# Fitting a nanobody to an ester cyclase

The starting design is a 113-residue nanobody with no settled position on its target, an ester cyclase. Nothing here is measured: every structure and every effect on binding is a model's prediction.

Target sequence: MSTETSRRLVARFYDEVLNGRHLEVIDEIAAPDYLENDPLPGQGDGREGLHDRVSALVSALEPHFTVEDVIAEGDRIVVRWRHRGTHVGTFLGVPATGKAFDIAGIDIYRVAGDRLAEHWHVVDQLAMLAQLGLLPAPEGAAP

Starting nanobody: EVQLVESGGGVVQPGGSLRLSCVASRITFKNNAMAWYRQTPGNQRDWLATILPFGLMAYADSVKGRFTVSRDNAKNTVYLQMNSLRPEDTALYYCRDLKRKYWGQGTLVTVSS

In silico complex, binder last:
């Protein structure tokens, strides 16, 4: 597996699928048995689950991802990104707040057969919930 | 298949408290977001609270300060502590594993004088 092929697959996912909303590209770049280790609520198995994940993100968050760093070694790719959006639909069971967010995260992929085959992530969920006004008020924080 | 069993509902006077439990079977839910909803007849289910895998919590404005969600991952259980209950809190209460989109049968809470 070439690192050039891996980096191209990841660029297509962020630029074409996530930012460009071309969800059909998922069928070209993800393995049918795509394995998600950090699913969003309601995400099903396989490549179909990845379709569901992306559709949920697009409809609820109006996402824009900025890729800040890509590290490729062997069959692994690590992507460090910023995710900007607006909470305009139900996400994590939470109705839209209308608030904007800008959070950091890391995606890790395994590549097999020229396709994204497996995924892990770490996302700054505390920052997101804080920016959306969803955290419980700290003691004494209310005006 | 996932089964979620809510319990702890009952009849309580206004101002009272109840603690609801939701036990998951056939899965380990420690990595899942769990949520509580309620429903009155003829209406859609209303979101109340979500608890994320690491214990971060979000609440609807209607219940902030009165309800607290928590989880015990060792027991595959999520809880909803309900304080300062009002007649408008009367509803069928459901928990949900947000990963799998399943609903249980619910547990009835009645707040009446």
């Amino acid at each position: 597996m070439s690192t050039e092929t891996s980096r191209r697959l990841v660029a297509r996912f962020y630029d074409e699928v996530l930012n460009g909303r071309h969800l059909e590209v998922i069928d070209e770049i993800a393995a049918p048995d795509y394995l998600e280790n950090d699913p969003l609520p309601g995400q099903g198995d396989g490549r179909e689950g990845l379709h569901d994940r992306v559709s949920a993100l697009v409809s609820a968050l109006e996402p824009h991802f900025t890729v800040e760093d890509v590290i490729a070694e062997g069959d692994r790719i690590v992507v460090r990104w910023r995710h900007r959006g607006t909470h305009v639909g139900t996400f994590l069971g939470v109705p839209a707040t209308g608030k904007a967010f800008d959070i950091a995260g890391i995606d890790i992929y395994r590549v097999a057969g020229d396709r994204l085959a497996e995924h892990w992530h770490v996302v700054d969920q505390l920052a997101m919930l804080a920016q959306l006004g969803l955290l419980p008020a700290p003691e004494g924080a209310a005006p | 298949e996932v089964q979620l069993v809510e319990s702890g509902g009952g009849v309580v006077q206004p101002g009272g408290s109840l603690r609801l439990s939701c036990v998951a079977s056939r899965i380990t839910f420690k990595n899942n977001a769990m949520a509580w909803y309620r429903q009155t007849p003829g209406n859609q289910r209303d979101w109340l609270a979500t608890i994320l895998p690491f214990g971060l919590m979000a609440y609807a404005d209607s219940v902030k300060g009165r309800f607290t969600v928590s989880r015990d991952n060792a027991k595959n259980t999520v809880y909803l502590q309900m304080n300062s209950l009002r007649p408008e809190d009367t509803a069928l209460y459901y928990c949900r594993d947000l990963k799998r989109k399943y609903w249980g049968q619910g547990t009835l809470v009645t707040v009446s004088s």

Residues are numbered sequentially along each chain, not by an antibody scheme. Each step alters the baseline, the best design so far, and only an improvement is carried forward.

## CDR2, CDR3 and the loop around target P41

Step 1. Binder M57 in CDR2 and K99 in CDR3 begin without reliable contacts. Is M57V/K99N an upgrade?

Prediction: Yes, a large upgrade, and it becomes the baseline. The nanobody now has a defined position, with N99 against target P41 and V57 grazing target L129, L134 and L135. Shorter, less flexible side chains may settle more easily, but neither change can be credited separately.

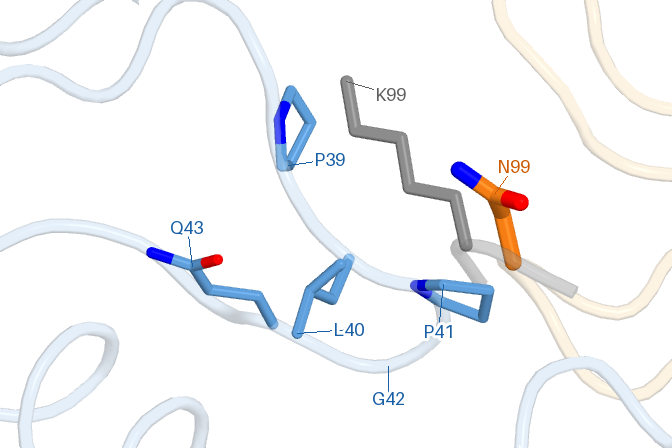
K99N, with the old side chain gray, the new one orange and target residues P39 to Q43 blue. In every panel, a dashed line is a polar contact in that particular model; the description keeps to bonds found in a majority of the models.

Step 2. Binder L98 in CDR3 rests against target P41, L92 and G93. Does L98V reduce binding to the target?

Prediction: Yes, it reduces it. Valine keeps those partners, but binder L56 loses target Q125. The shorter side chain may require a small shift that disturbs CDR2.

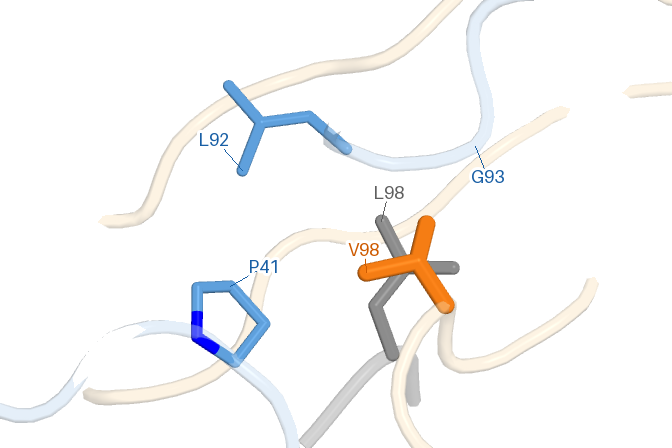
L98V beside target P41, L92 and G93.

Step 3. Binder A33 in CDR1 just brushes target P41, as V57 does target L129, L134 and L135. Is binding preserved, improved, or reduced following A33I/V57R?

Prediction: Greatly reduced. I33 presses on target P41 and R57 adds a glancing contact with target P136, but binder N99 loses P41 and binder T50 stops packing against target L92. Isoleucine may displace N99, or arginine's charge may suit its nonpolar neighbours poorly.

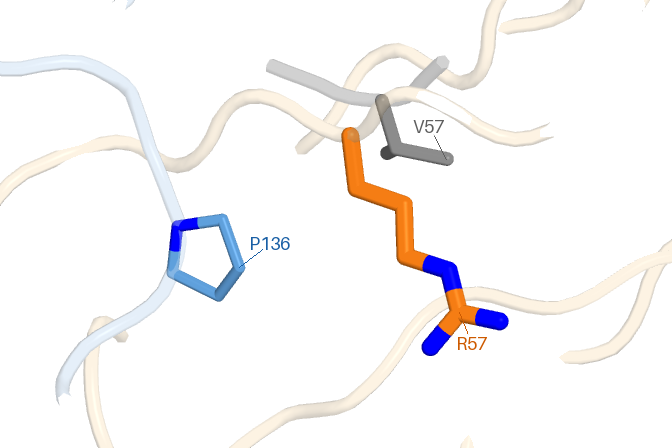
V57R beside target P136.

Step 4. Binder N99 lies against target P41. Is binding impaired by N99L?

Prediction: Yes, severely impaired. Leucine only skims target L40, P41 and G42. On this baseline, a small polar amide seems to fit the loop better than a hydrocarbon side chain.

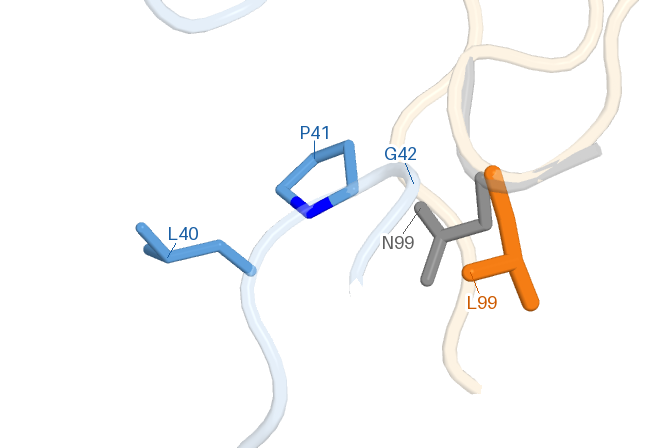
N99L beside target L40, P41 and G42.

## The CDR2 face

Step 5. Binder T50 touches target L92 and hydrogen-bonds to its backbone. Binder Y59 shares a backbone hydrogen bond with target L134 and leans on target P136. What does T50R/Y59L do to affinity?

Prediction: Lowers it sharply. The nanobody no longer has a dependable pose. A long, charged arginine plausibly cannot fit where threonine does, although Y59L may contribute.

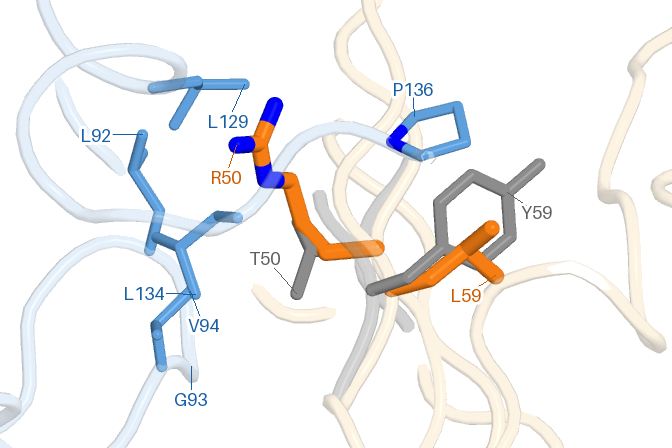
T50R/Y59L overlaid on the baseline's pose, with target L92, G93, V94, L129, L134 and P136.

Step 6. Binder A58 nestles against target L129 and L134. Is A58L an upgrade?

Prediction: No, a major downgrade. Leucine also reaches target L92, but binder T50 loses its packing there, and binder L56 leaves target Q125 and L126. The extra bulk probably props the surfaces apart.

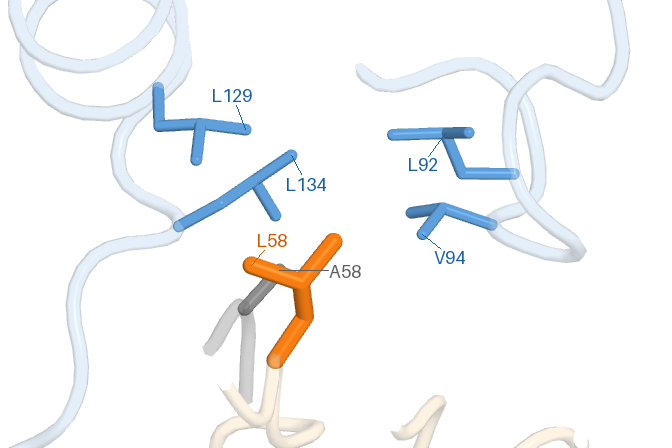
A58L among target L92, V94, L129 and L134.

Step 7. Binder Y59 still contacts target L134 and P136. Does Y59F reduce binding?

Prediction: No, binding holds, and the baseline keeps tyrosine. Phenylalanine retains both the backbone bond and the proline contact, suggesting that tyrosine's hydroxyl adds little.

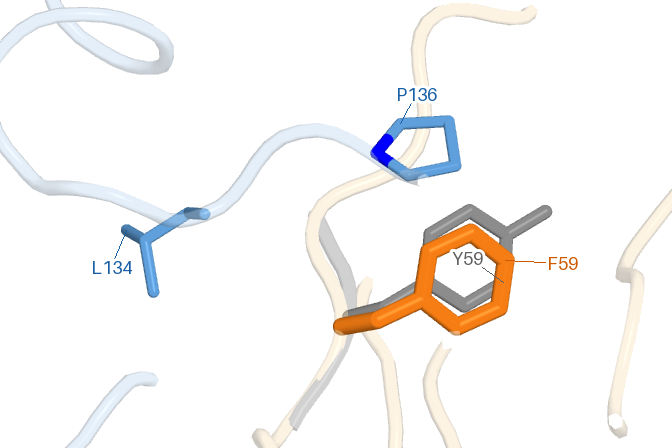
Y59F beside target L134 and P136.

Step 8. Binder P53 in CDR2 has no consistent partner on the target. Is binding preserved, improved, or reduced following P53K?

Prediction: Improved, so K53 joins the baseline. Lysine forms a salt bridge with target D38, and binder framework residue K64 gains a hydrogen bond to the backbone of target L135. Pairing opposite charges is the likely benefit.

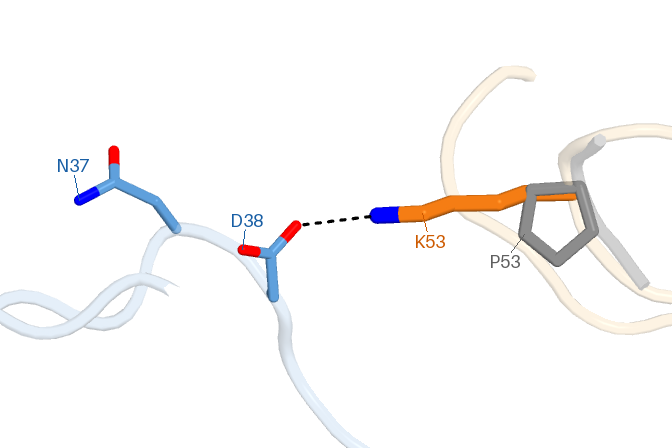
P53K beside target N37 and D38.

## The target's Q125–L129 helix and surrounding loops

Step 9. Binder L56 in CDR2 covers target Q125, L126 and L129. Binder N99 touches target P41 and, in this baseline, shares a backbone hydrogen bond with target G42. Is binding impaired by L56V/N99Y?

Prediction: Yes, heavily impaired. V56 only grazes target L126, L129 and L135. Y99 spreads over target P39, L40 and P41, bonding to the backbone of P39 instead of G42. Valine is probably too short for the helix, though tyrosine may carry its own cost.

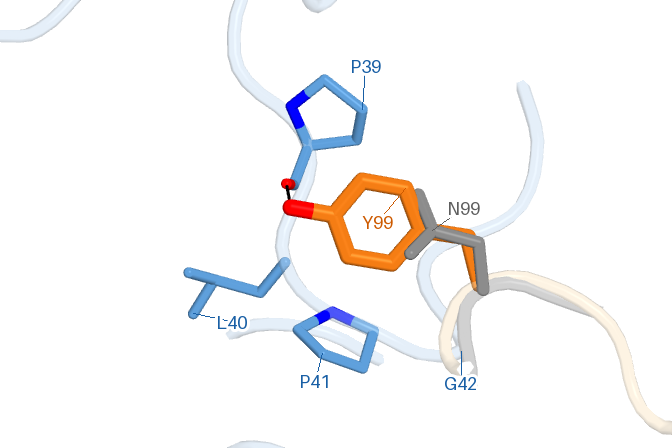
N99Y beside target P39, L40, P41 and G42.

Step 10. Binder G55 in CDR2 makes no lasting target contact, while Y59 meets target L134 and P136. What does G55N/Y59V do to affinity?

Prediction: Raises it, and both changes enter the baseline. N55 has no steady partner either, and V59 keeps tyrosine's contacts. Binder V57 now rests on target P136 and binder K64 on target A137, while binder T50, L52 and K64 lose packing against target L92, Q125 and L134, respectively. The interface appears to shift, but the contacts do not explain the gain or single out either change.

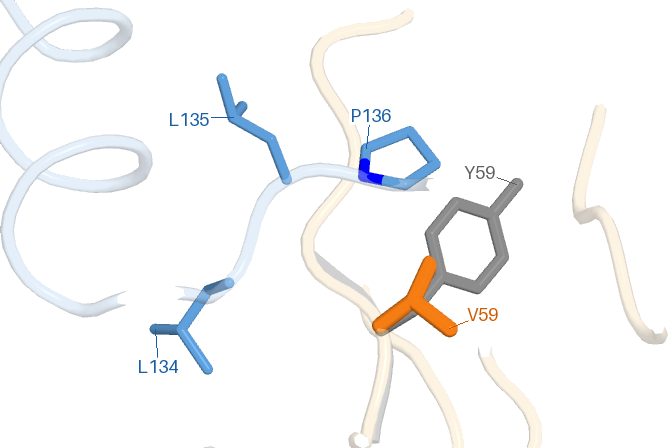
Y59V beside target L134, L135 and P136.

Step 11. Binder T50 hydrogen-bonds to the backbone of target L92, and binder V57 sits on target P136. Is T50S/V57F an upgrade?

Prediction: No, a steep downgrade. Both interactions survive, so the contacts offer no explanation. Threonine and valine branch close to the backbone and favor extended strands, so replacing them might loosen CDR2.

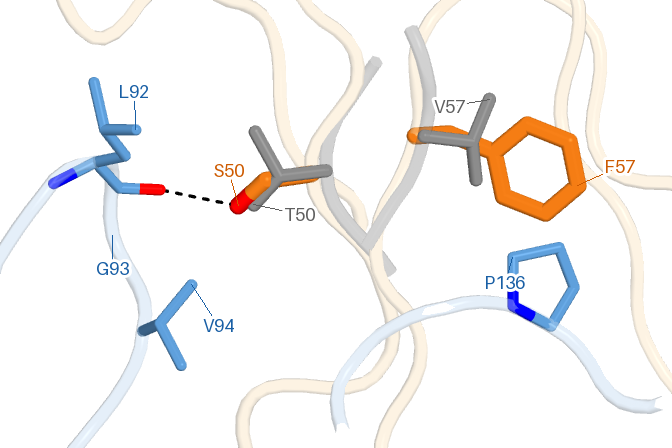
T50S/V57F with target L92, G93, V94 and P136.

## Around target L92 and D38–G42

Step 12. Binder L98 lies on target L92 and G93, and binder N99 on target P41. Does L98T/N99P reduce binding?

Prediction: Yes, drastically. T98 touches target P41 instead, and P99 finds no regular partner. Binder Y37 and T50 lose their hydrogen bonds to the backbones of target G93 and L92. Less nonpolar surface at 98, proline's backbone constraint at 99, or both may unseat this region.

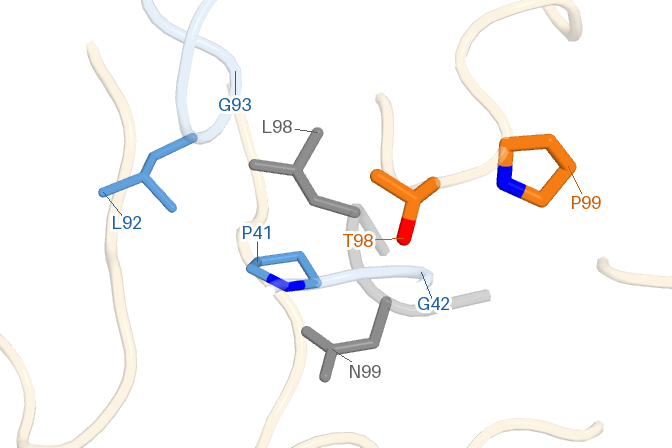
L98T/N99P with target P41, G42, L92 and G93.

Step 13. In CDR2, binder L52 contacts target L92 and binder V57 contacts target P136. Is binding preserved, improved, or reduced following L52S/V57I?

Prediction: Much reduced, with no reliable placement left. Small, polar serine probably gives up useful leucine-to-leucine packing, although isoleucine's share is unknown.

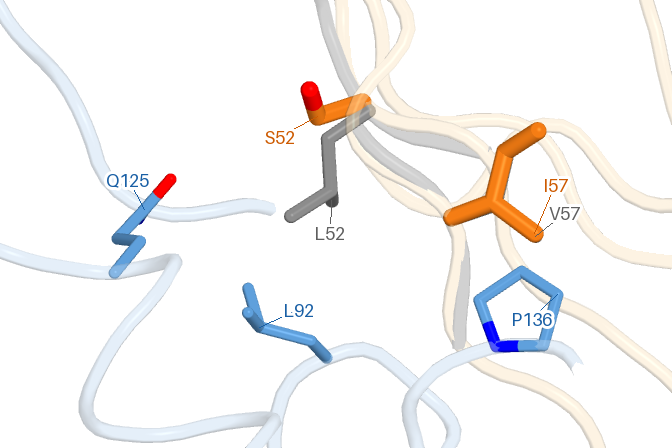
L52S/V57I with target L92, Q125 and P136.

Step 14. Binder L52 and V57 again start against target L92 and P136. Is binding impaired by L52Y/V57P?

Prediction: Yes, badly impaired, and the pose is again uncertain. Tyrosine may crowd its site, and proline, which lacks a backbone NH, may distort CDR2. Their effects cannot be separated.

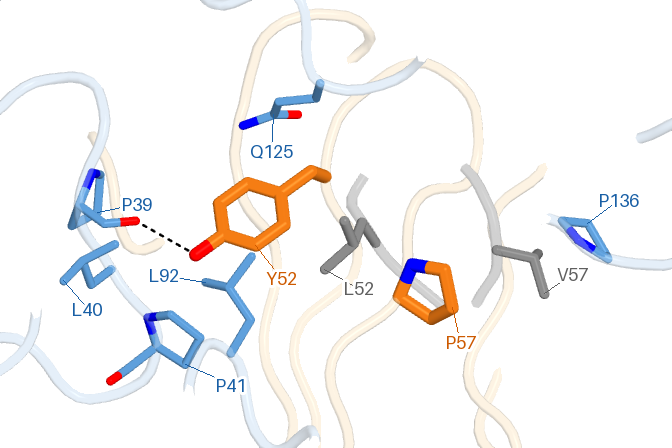
L52Y/V57P with target P39 to P41, L92, Q125 and P136.

Step 15. Binder L52 meets target L92, and binder N99 meets target P41. What does L52I/N99L do to affinity?

Prediction: Nothing meaningful; affinity holds steady and the baseline stays. I52 touches target L92 and Q125, while L99 rests on target P39 and shares a backbone bond with target G42. Binder T50 and L98 gain packing on target L92 and P41, but binder A33 and L56 lose target P41 and L129, respectively. N99L alone fares far worse in step 4, so either I52 or the intervening changes may accommodate it.

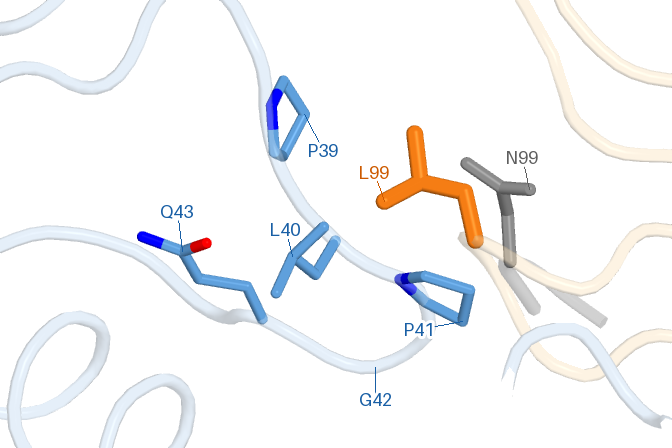
N99L beside target P39 to Q43.

Step 16. Binder K53 forms a salt bridge with target D38. Is K53Y an upgrade?

Prediction: No, a downgrade. Tyrosine makes no persistent contact, and binder A33 loses target P41. Together with step 8, this suggests that lysine's charge matters beyond simply replacing proline.

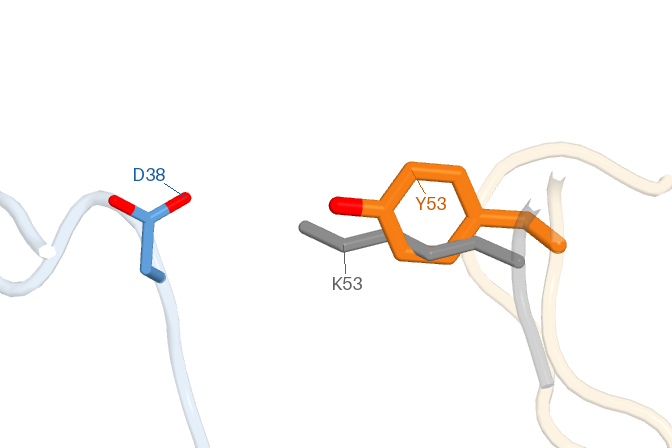
K53Y beside target D38.

## The whole interface

The best design comes from step 10 and carries P53K/G55N/M57V/Y59V/K99N. It is predicted to bind far better than the starting nanobody, with a confidently modelled interface.

Final nanobody: EVQLVESGGGVVQPGGSLRLSCVASRITFKNNAMAWYRQTPGNQRDWLATILKFNLVAVADSVKGRFTVSRDNAKNTVYLQMNSLRPEDTALYYCRDLNRKYWGQGTLVTVSS

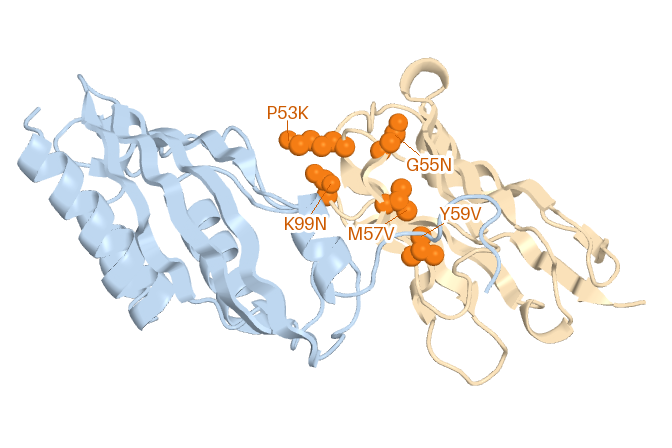
The final complex, with the target pale blue, the binder pale orange and side chains that differ from the start as orange spheres.

The predictions favor a largely nonpolar face, secured by hydrogen bonds to the target's backbone. Binder L52 and L98 cover target L92, while binder T50 and framework Y37 bond to target L92 and G93. Binder framework W47 lies across target G93 to P95 and L134. Binder L56 and A58 meet the helix, and binder V57, V59 and K64 hold the target loop from G133 to A137. Binder A33 and N99 touch target P41.

On the binder, the models prefer leucine at 98, small alanine at 58 and positively charged lysine at 53, opposite target D38. Paired changes suggest, less firmly, threonine at 50, leucine or isoleucine at 52, leucine at 56 and valine at 57. Position 59 bonds through its backbone and accepts tyrosine, phenylalanine or, alongside N55, valine. Asparagine is the safest choice at 99, where leucine depends on context.

The predictions discourage added bulk at 58, a shorter side chain at 98 and loss of the charge at 53. Every pair that introduces arginine or proline also fares poorly. An added contact is no guarantee of better predicted binding, especially when established contacts are lost elsewhere.